The target is the HTH-type transcriptional regulator BetI.

Target sequence: MDELETVKANRIARRQNRKPSRIAQERKLDLIDAAIRDIAAKGYDKVTVSTICEEAGFSRGLIGHYFSSKDALLLEAVETVARRLGDAIRRAAASAGPNPMDRLYAVIHASFTPPGCTAEHMAVWVALTGTARWSPDLRDLYQRIWRGYRTDVGRLLDRAAKSQKIEIDVKVCALAFSQIVEGLWISCNADPDVVSTEEAEECCRTFVNAIFQIRD

Starting minibinder sequence: MKLSILDLSFFLYNPEIVKIYLELTEGYEDLDDEEKEEVEKEYRRLKERYEREEEEEDRRRRR

Co-folded model of the target and the binder:
Amino acid sequence: MDELETVKANRIARRQNRKPSRIAQERKLDLIDAAIRDIAAKGYDKVTVSTICEEAGFSRGLIGHYFSSKDALLLEAVETVARRLGDAIRRAAASAGPNPMDRLYAVIHASFTPPGCTAEHMAVWVALTGTARWSPDLRDLYQRIWRGYRTDVGRLLDRAAKSQKIEIDVKVCALAFSQIVEGLWISCNADPDVVSTEEAEECCRTFVNAIFQIRD
Amino acid sequence: MKLSILDLSFFLYNPEIVKIYLELTEGYEDLDDEEKEEVEKEYRRLKERYEREEEEEDRRRRR
């Protein structure tokens, strides 16, 4: 509590004193958001530092102060998209009440719905998956994000299993759940007319219901 | 940018802790590096407290 209030007070004081570092951060975030839009519009293969600058309305000289490559921009875009998803999932789970199954359903919904997930965000996830093998930094980020996701879904699954007095293989079920979500983002991004986000959400609900033998 | 918030950012399922997290991370994207470091440090402390409380609760349930 006291430490939280100290952090917030320091933040307020810094915001009231508009420093060049704050202006630079605003420009950096504009570039990151432009990268997200550009990846979604063109696909990562056709994105360059130059096309992102055009999307953001920035000169190429200016971007060199913030980023050295498009992979560095992708790293920041993924971190931004991942944090937005995490925030949406936590809000949804907290608002769903004490029932672990309701929290699982809320996490599923948030994973395919704004603000946690947009069509543009799915394109960024696909770009990460497609590049991780050849970039150590992106590969490390990929591993950390999905390991964290599996750990946390596993906690929800474990609580649901205990509340229903059912034993499940939590680690395997969490892996399966996370792979189903990633696969659905890939499919929704490739062709939303083949797999809509509503169908993707239903797929995840069906998997979870099958784990616990729940009928809709 | 460090991923400590990202590793835990999905899954603080205690409503009280989620509220503290959301207040701590308000406007995180707009923070400069120094501000982000302070938030990351406090986030790690919050995580450690939450994990300790969950372990104690799990011990109470073992019978």

All structures and effects on binding described here come from computation, and none has been measured.

## Leu24Phe

With Leu24Phe, the binder greatly underperforms the starting sequence in silico, which remains the working design. Leu24, in helix 1, rests against target Leu4 and Val7 and forms a backbone hydrogen bond with target Arg11. The mutant cannot be placed reliably, suggesting that an aromatic ring fits this small aliphatic patch poorly.

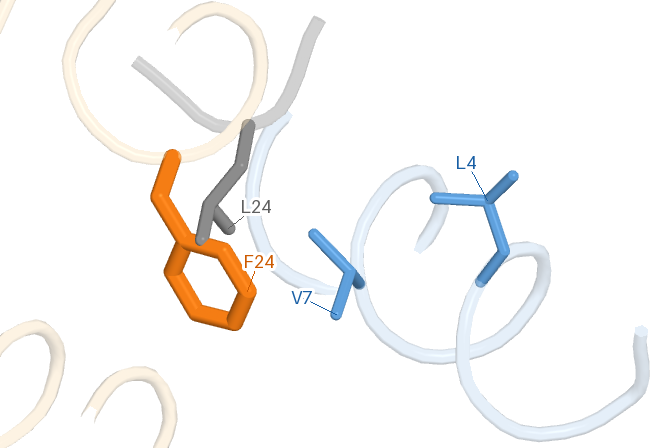
Leu24Phe beside target Leu4 and Val7, with the old side chain gray, the new one orange and target residues blue. Each close-up shows one of several predicted models, with close polar atoms joined by dashes; the discussion ignores those that don't recur across predictions.

## Asp7Glu

Asp7Glu sends computed binding sharply down. The loop residue Asp7 only grazes target Arg144, Gly148 and Asp152, yet lengthening it by one methylene leaves no dependable binding mode. Such faint contacts do not explain the loss.

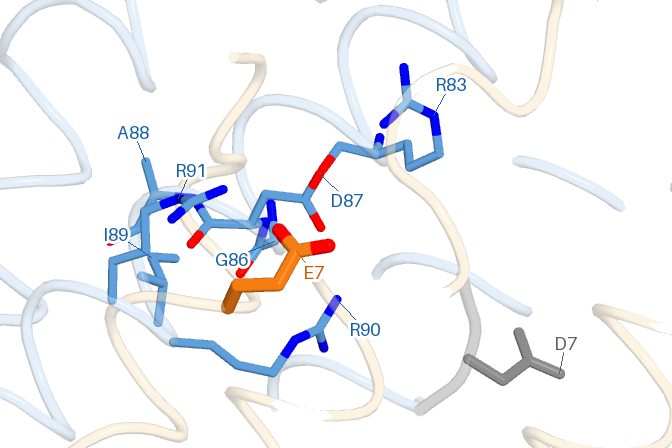
Asp7Glu overlaid on the earlier pose, near target Arg83, Asp87 and Arg90.

## Pro15Trp

The Pro15Trp mutant is expected to be a much weaker binder. Pro15, in helix 1, lightly touches target Arg103, and with tryptophan the binder's placement becomes uncertain. The indole may be too bulky, or proline's backbone restraint may matter.

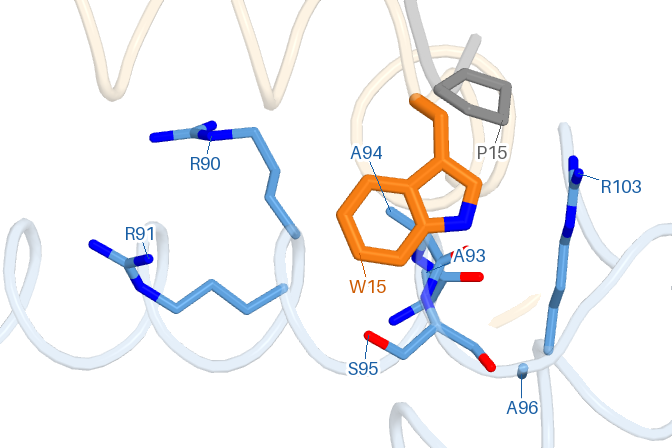
Pro15Trp overlaid on the earlier pose, near target Ala93, Ala94 and Arg103.

## Tyr28Gln

The modelled interface deteriorates severely with Tyr28Gln. Tyr28, in the loop between the helices, lies against target Arg83, whereas the mutant finds no convincing pose. An aromatic ring offers arginine a broad packing surface that glutamine probably cannot replace.

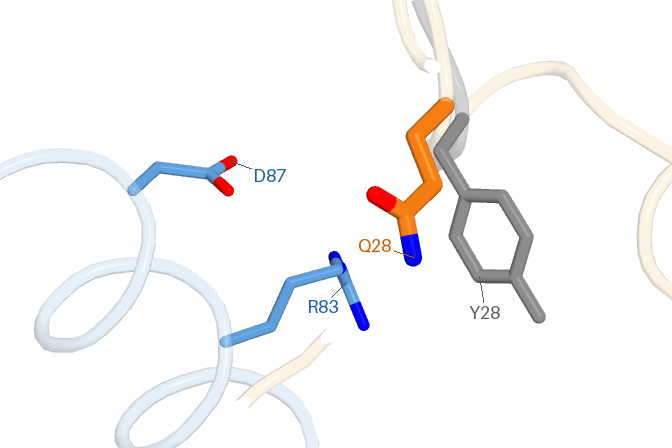
Tyr28Gln with target Arg83 and Asp87.

## Leu22Val

Leu22Val underperforms in silico. Leu22 reaches from helix 1 to target Arg91, and the valine mutant has no well-defined pose. Valine is shorter and less favorable in helices, and either property could be responsible.

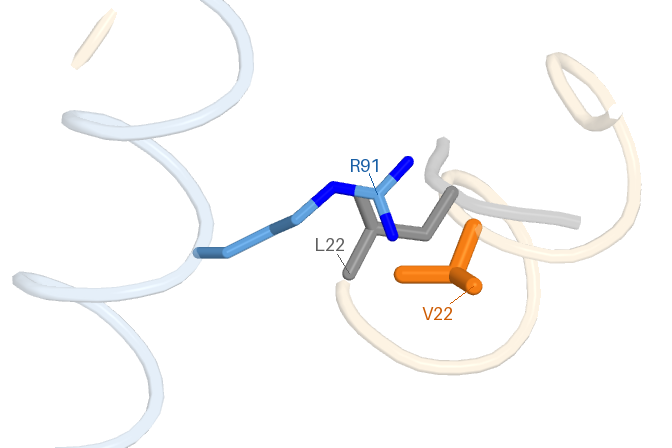
Leu22Val beside target Arg91.

## Tyr13Asp

With Tyr13Asp the modelled interface improves, and this mutant becomes the working design. The loop residue keeps its backbone hydrogen bond to target Arg103 but trades packing on target Leu156 for contact with Arg155 and Arg159, including a salt bridge to the latter. A carboxylate plausibly suits these arginines better than a ring does. Elsewhere, binder Met1, Leu12 and Pro15 gain contacts with target Leu75, Ala93 and Arg103, respectively, while binder Tyr21 loses its hydrogen bond to target Asp87.

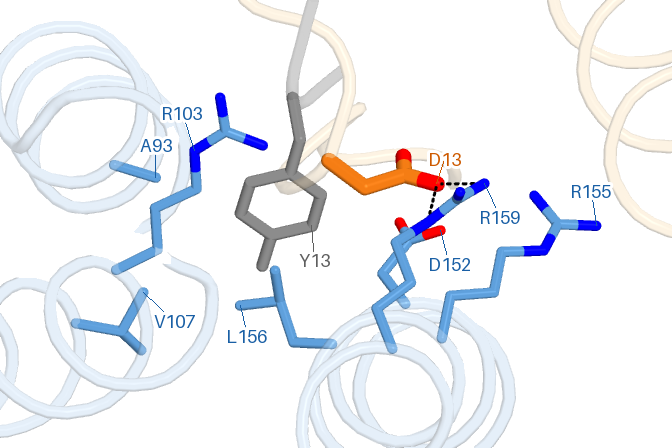
Tyr13Asp among target Arg103, Arg155, Leu156 and Arg159.

## Asp32Glu

Asp32Glu leaves computed binding essentially unchanged and is not kept. In the connecting loop, Asp32 forms a salt bridge with target Lys19 and both packs against and hydrogen-bonds to target Ser21. Glutamate retains only the hydrogen bond, so the salt bridge appears to contribute little.

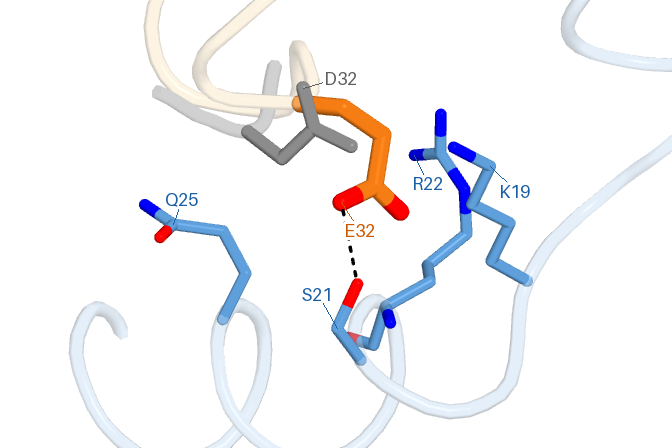
Asp32Glu with target Lys19, Ser21, Arg22 and Gln25.

## Asp13Phe

Computed binding goes down with Asp13Phe. Phenylalanine preserves the backbone bond to target Arg103 and packs against target Ala93 and Leu156, but the Arg159 salt bridge disappears. The binder shifts, and its Leu12 loses contact with target Ile89, Asp152 and Leu156. Both aromatic residues tried here trail aspartate, which supports a role for the negative charge.

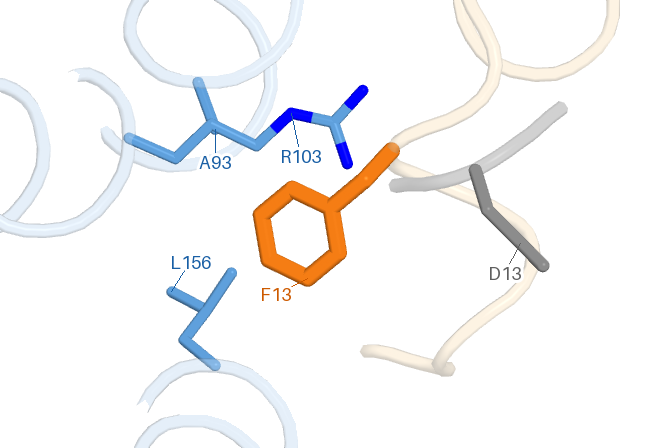
Asp13Phe near target Ala93, Arg103 and Leu156, with the old binder overlaid on the new pose.

## Val39Ile

Val39Ile is expected to give a weaker binder. Val39, in helix 2, only brushes target Val7 and Arg11, while isoleucine packs against target Arg14. The pose moves, and although binder Ile5 and Leu8 gain contacts, binder Phe10 loses its backbone bond to target Asp152 and binder Leu12 leaves target Ala93. The rearrangement seems to cost more than it gains.

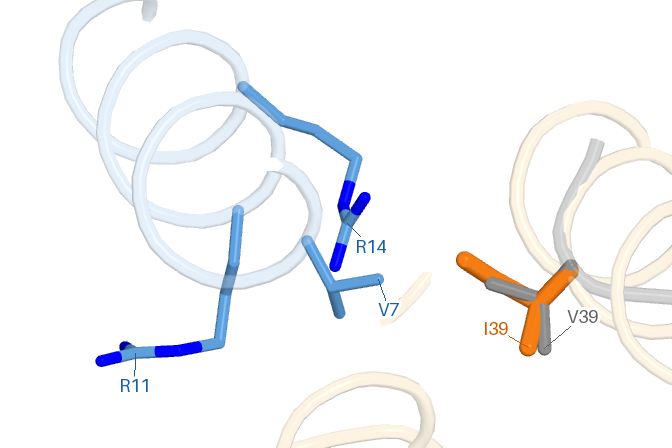
Val39Ile with target Val7, Arg11 and Arg14.

## Glu23Ser and Glu26Asn

Together, Glu23Ser and Glu26Asn underperform by a wide margin in silico. Glu23, in helix 1, touches target Leu4 and forms a salt bridge with Lys8, while the binder's loop residue Glu26 makes a backbone hydrogen bond to target Arg11. The mutant lacks a reliable pose. Removing negative charge beside this basic helix may be the cause, but the two changes cannot be separated.

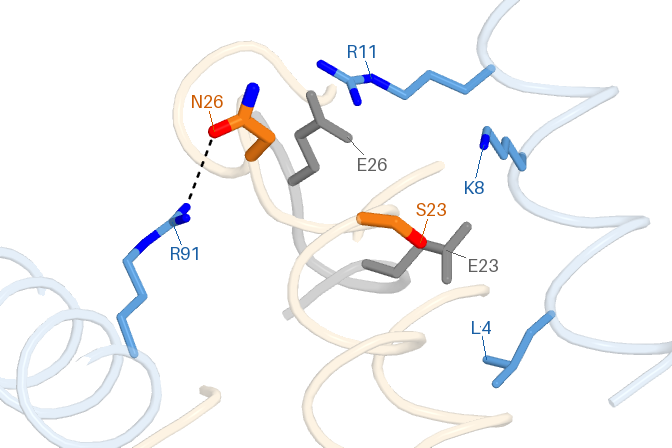
Glu23Ser and Glu26Asn with target Leu4, Lys8, Arg11 and Arg91.

## Leu31Asp and Asp32Phe

Combining Leu31Asp with Asp32Phe makes the modelled interface deteriorate greatly. In the working design, Leu31 leans on target Arg11 and Asp32 engages target Lys19 and Ser21, but the mutant's position is unresolved. Reversing the loop's nonpolar and charged pattern may mismatch both sites, though neither change is tested alone.

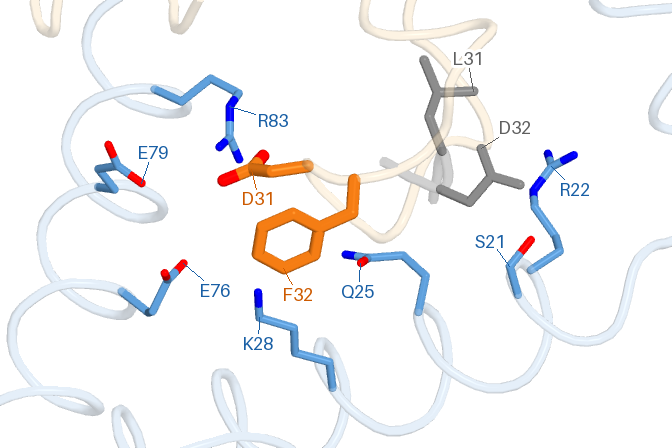
Leu31Asp and Asp32Phe overlaid on the earlier pose, near target Ser21, Arg22 and Gln25.

## Ser9Glu

The Ser9Glu mutant underperforms the working design in silico. Ser9, in the N-terminal loop, makes a backbone hydrogen bond to target Arg90, whereas glutamate forms salt bridges with target Arg155 and Arg159. In the shifted pose, binder Ile5 and Leu6 bond to Arg90 instead, but binder Phe10 loses its backbone bond to target Asp152 and binder Leu12 leaves target Ile89. The new charge pairs may draw the loop out of a better arrangement.

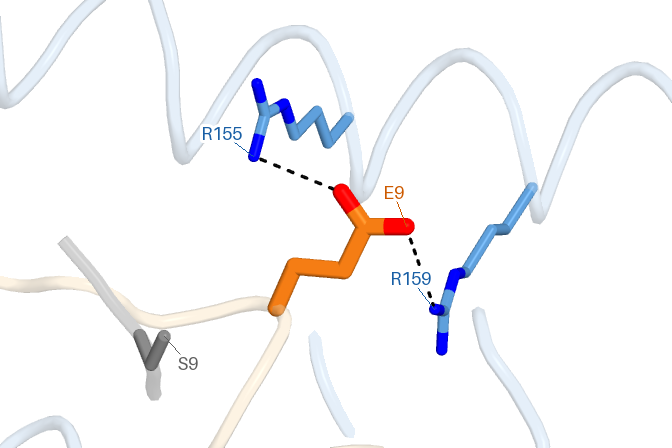
Ser9Glu near target Arg155 and Arg159, with the old binder overlaid on the new pose.

## Phe10Asp and Val39Leu

Computed binding goes down steeply with Phe10Asp and Val39Leu. The loop residue Phe10 nestles among target Gly86, Ile89, Arg90, Gly148, Tyr149 and Asp152, while binder Val39 hardly meets the target. No trustworthy pose remains. A carboxylate should be costly in the ring's place beside Asp152, but Val39Leu may share the blame, since isoleucine there is also unfavorable.

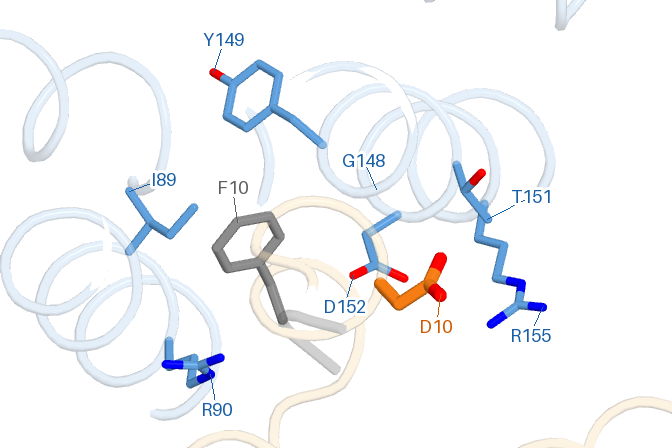
Phe10Asp overlaid on the earlier pose, near target Ile89, Arg90, Tyr149 and Asp152.

## Leu6Lys

Leu6Lys is expected to make a far weaker binder. Leu6, in the N-terminal loop, packs against target Glu79 and Arg83, and the lysine mutant settles into no clear pose. Although both partners are charged, the site probably favors nonpolar packing along their side chains, and Arg83 may repel lysine.

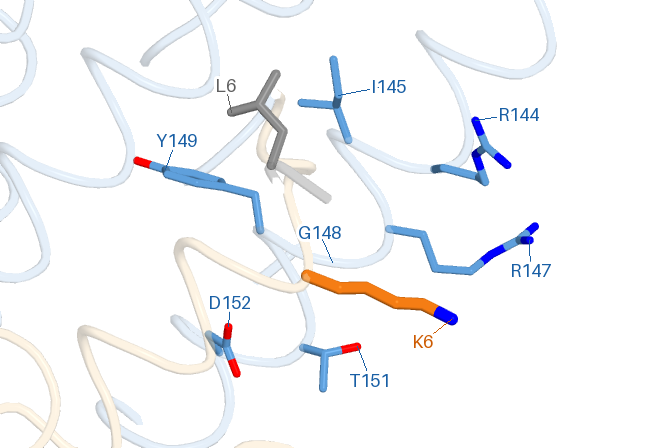
Leu6Lys overlaid on the earlier pose, near target Arg144, Ile145 and Gly148.

## Leu3Ser and Leu8Gly

The mutant carrying Leu3Ser and Leu8Gly outperforms the working design in silico and replaces it. Leu3 packs against target Leu141 and Arg144, whereas serine only skims Arg144. Leu8 has marginal contact with target Gly148 and Asp152, and glycine with Asp152 alone. Reduced packing does not explain the gain. The N-terminal loop may settle more easily, and the loss of like-charge encounters between binder Glu42 and target Glu3, and between binder Arg61 and target Lys162, may help. Neither change can be credited alone.

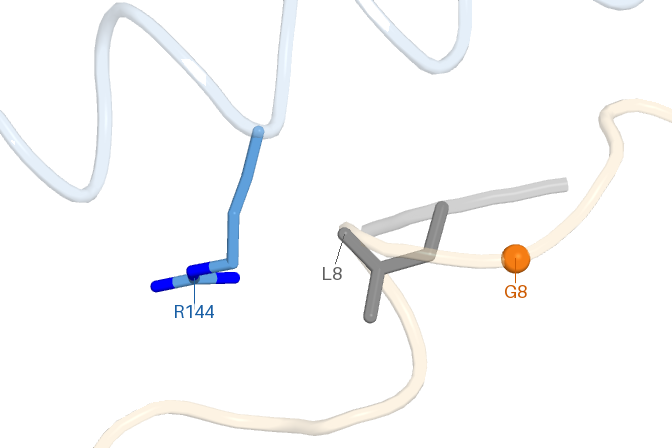
Leu8Gly with target Arg144.

## Val18Ile

Computed binding goes up with Val18Ile, which is carried forward. Both residues pack from helix 1 against target Arg90 and Ala94, so the extra carbon presumably fills the same site more fully. Binder Leu12 also gains a backbone hydrogen bond to target Asp152, although binder Asp13 now lies near that like charge.

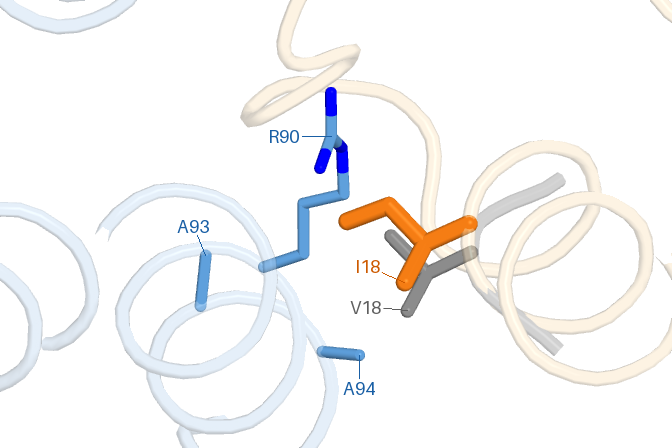
Val18Ile with target Arg90, Ala93 and Ala94.

## Asp7Gly and Thr25Val

With Asp7Gly and Thr25Val, the modelled interface deteriorates sharply. Gly7, like the aspartate, scarcely reaches target Arg144, and it also grazes Gly148. Val25, in binder helix 1, brushes target Asp87, where threonine has no steady contact. Despite some gains nearby, binder Leu6 loses its contacts with target Leu141 and Arg144, and binder Phe10 leaves target Gly148. Taken with Asp7Glu, this suggests that Asp7 helps shape the loop, though Thr25Val may contribute.

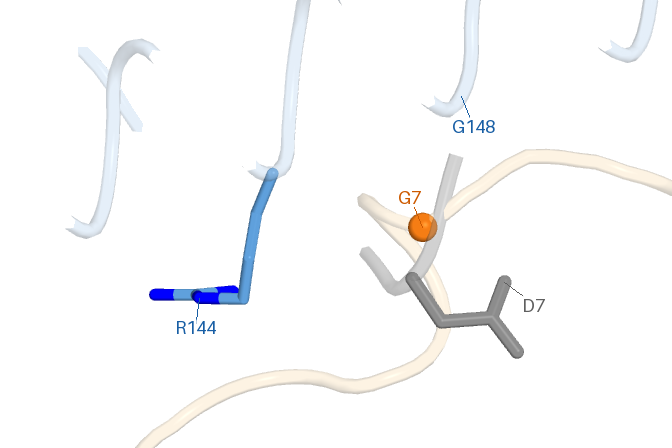
Asp7Gly with target Arg144 and Gly148.

## The final design

The best design carries Leu3Ser, Leu8Gly, Tyr13Asp and Val18Ile. It greatly outperforms the starting sequence in silico, and its interface is predicted with confidence.

Final sequence: MKSSILDGSFFLDNPEIIKIYLELTEGYEDLDDEEKEEVEKEYRRLKERYEREEEEEDRRRRR

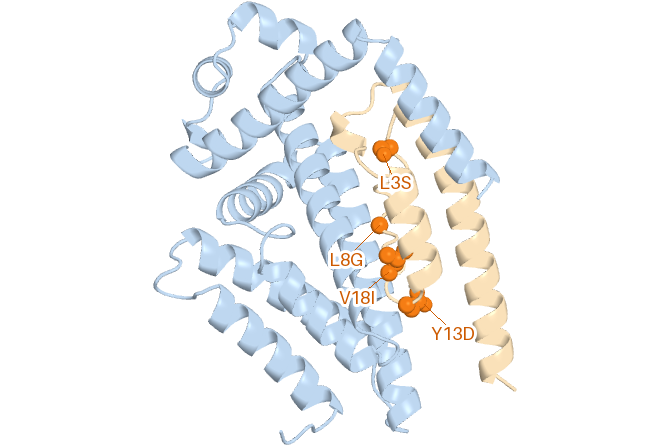
The final complex, with the target pale blue, the binder pale orange and side chains that differ from the start as orange spheres.

The predictions favor a binder whose N-terminal loop presents hydrophobic side chains at Leu6, Phe10 and Leu12 and makes backbone hydrogen bonds to target Arg90 and Asp152. Position 13 does better with aspartate, paired with target Arg159, than with an aromatic ring. Helix 1 needs aliphatic residues of suitable size, with Ile18 against target Arg90 and Ala94, Leu22 against Arg91, and Leu24 against Leu4. The connecting loop is best left with Tyr28 against target Arg83.

The predictions disfavor lysine at binder position 6, glutamate at 7 or 9, tryptophan in place of Pro15, and enlargement of Leu24 or Val39. Evidence from paired changes, which is less specific, supports small residues at positions 3 and 8 and argues for keeping Glu23, Glu26 and Leu31. Added contacts, even salt bridges, are best avoided when they displace the loop around Phe10 and Leu12.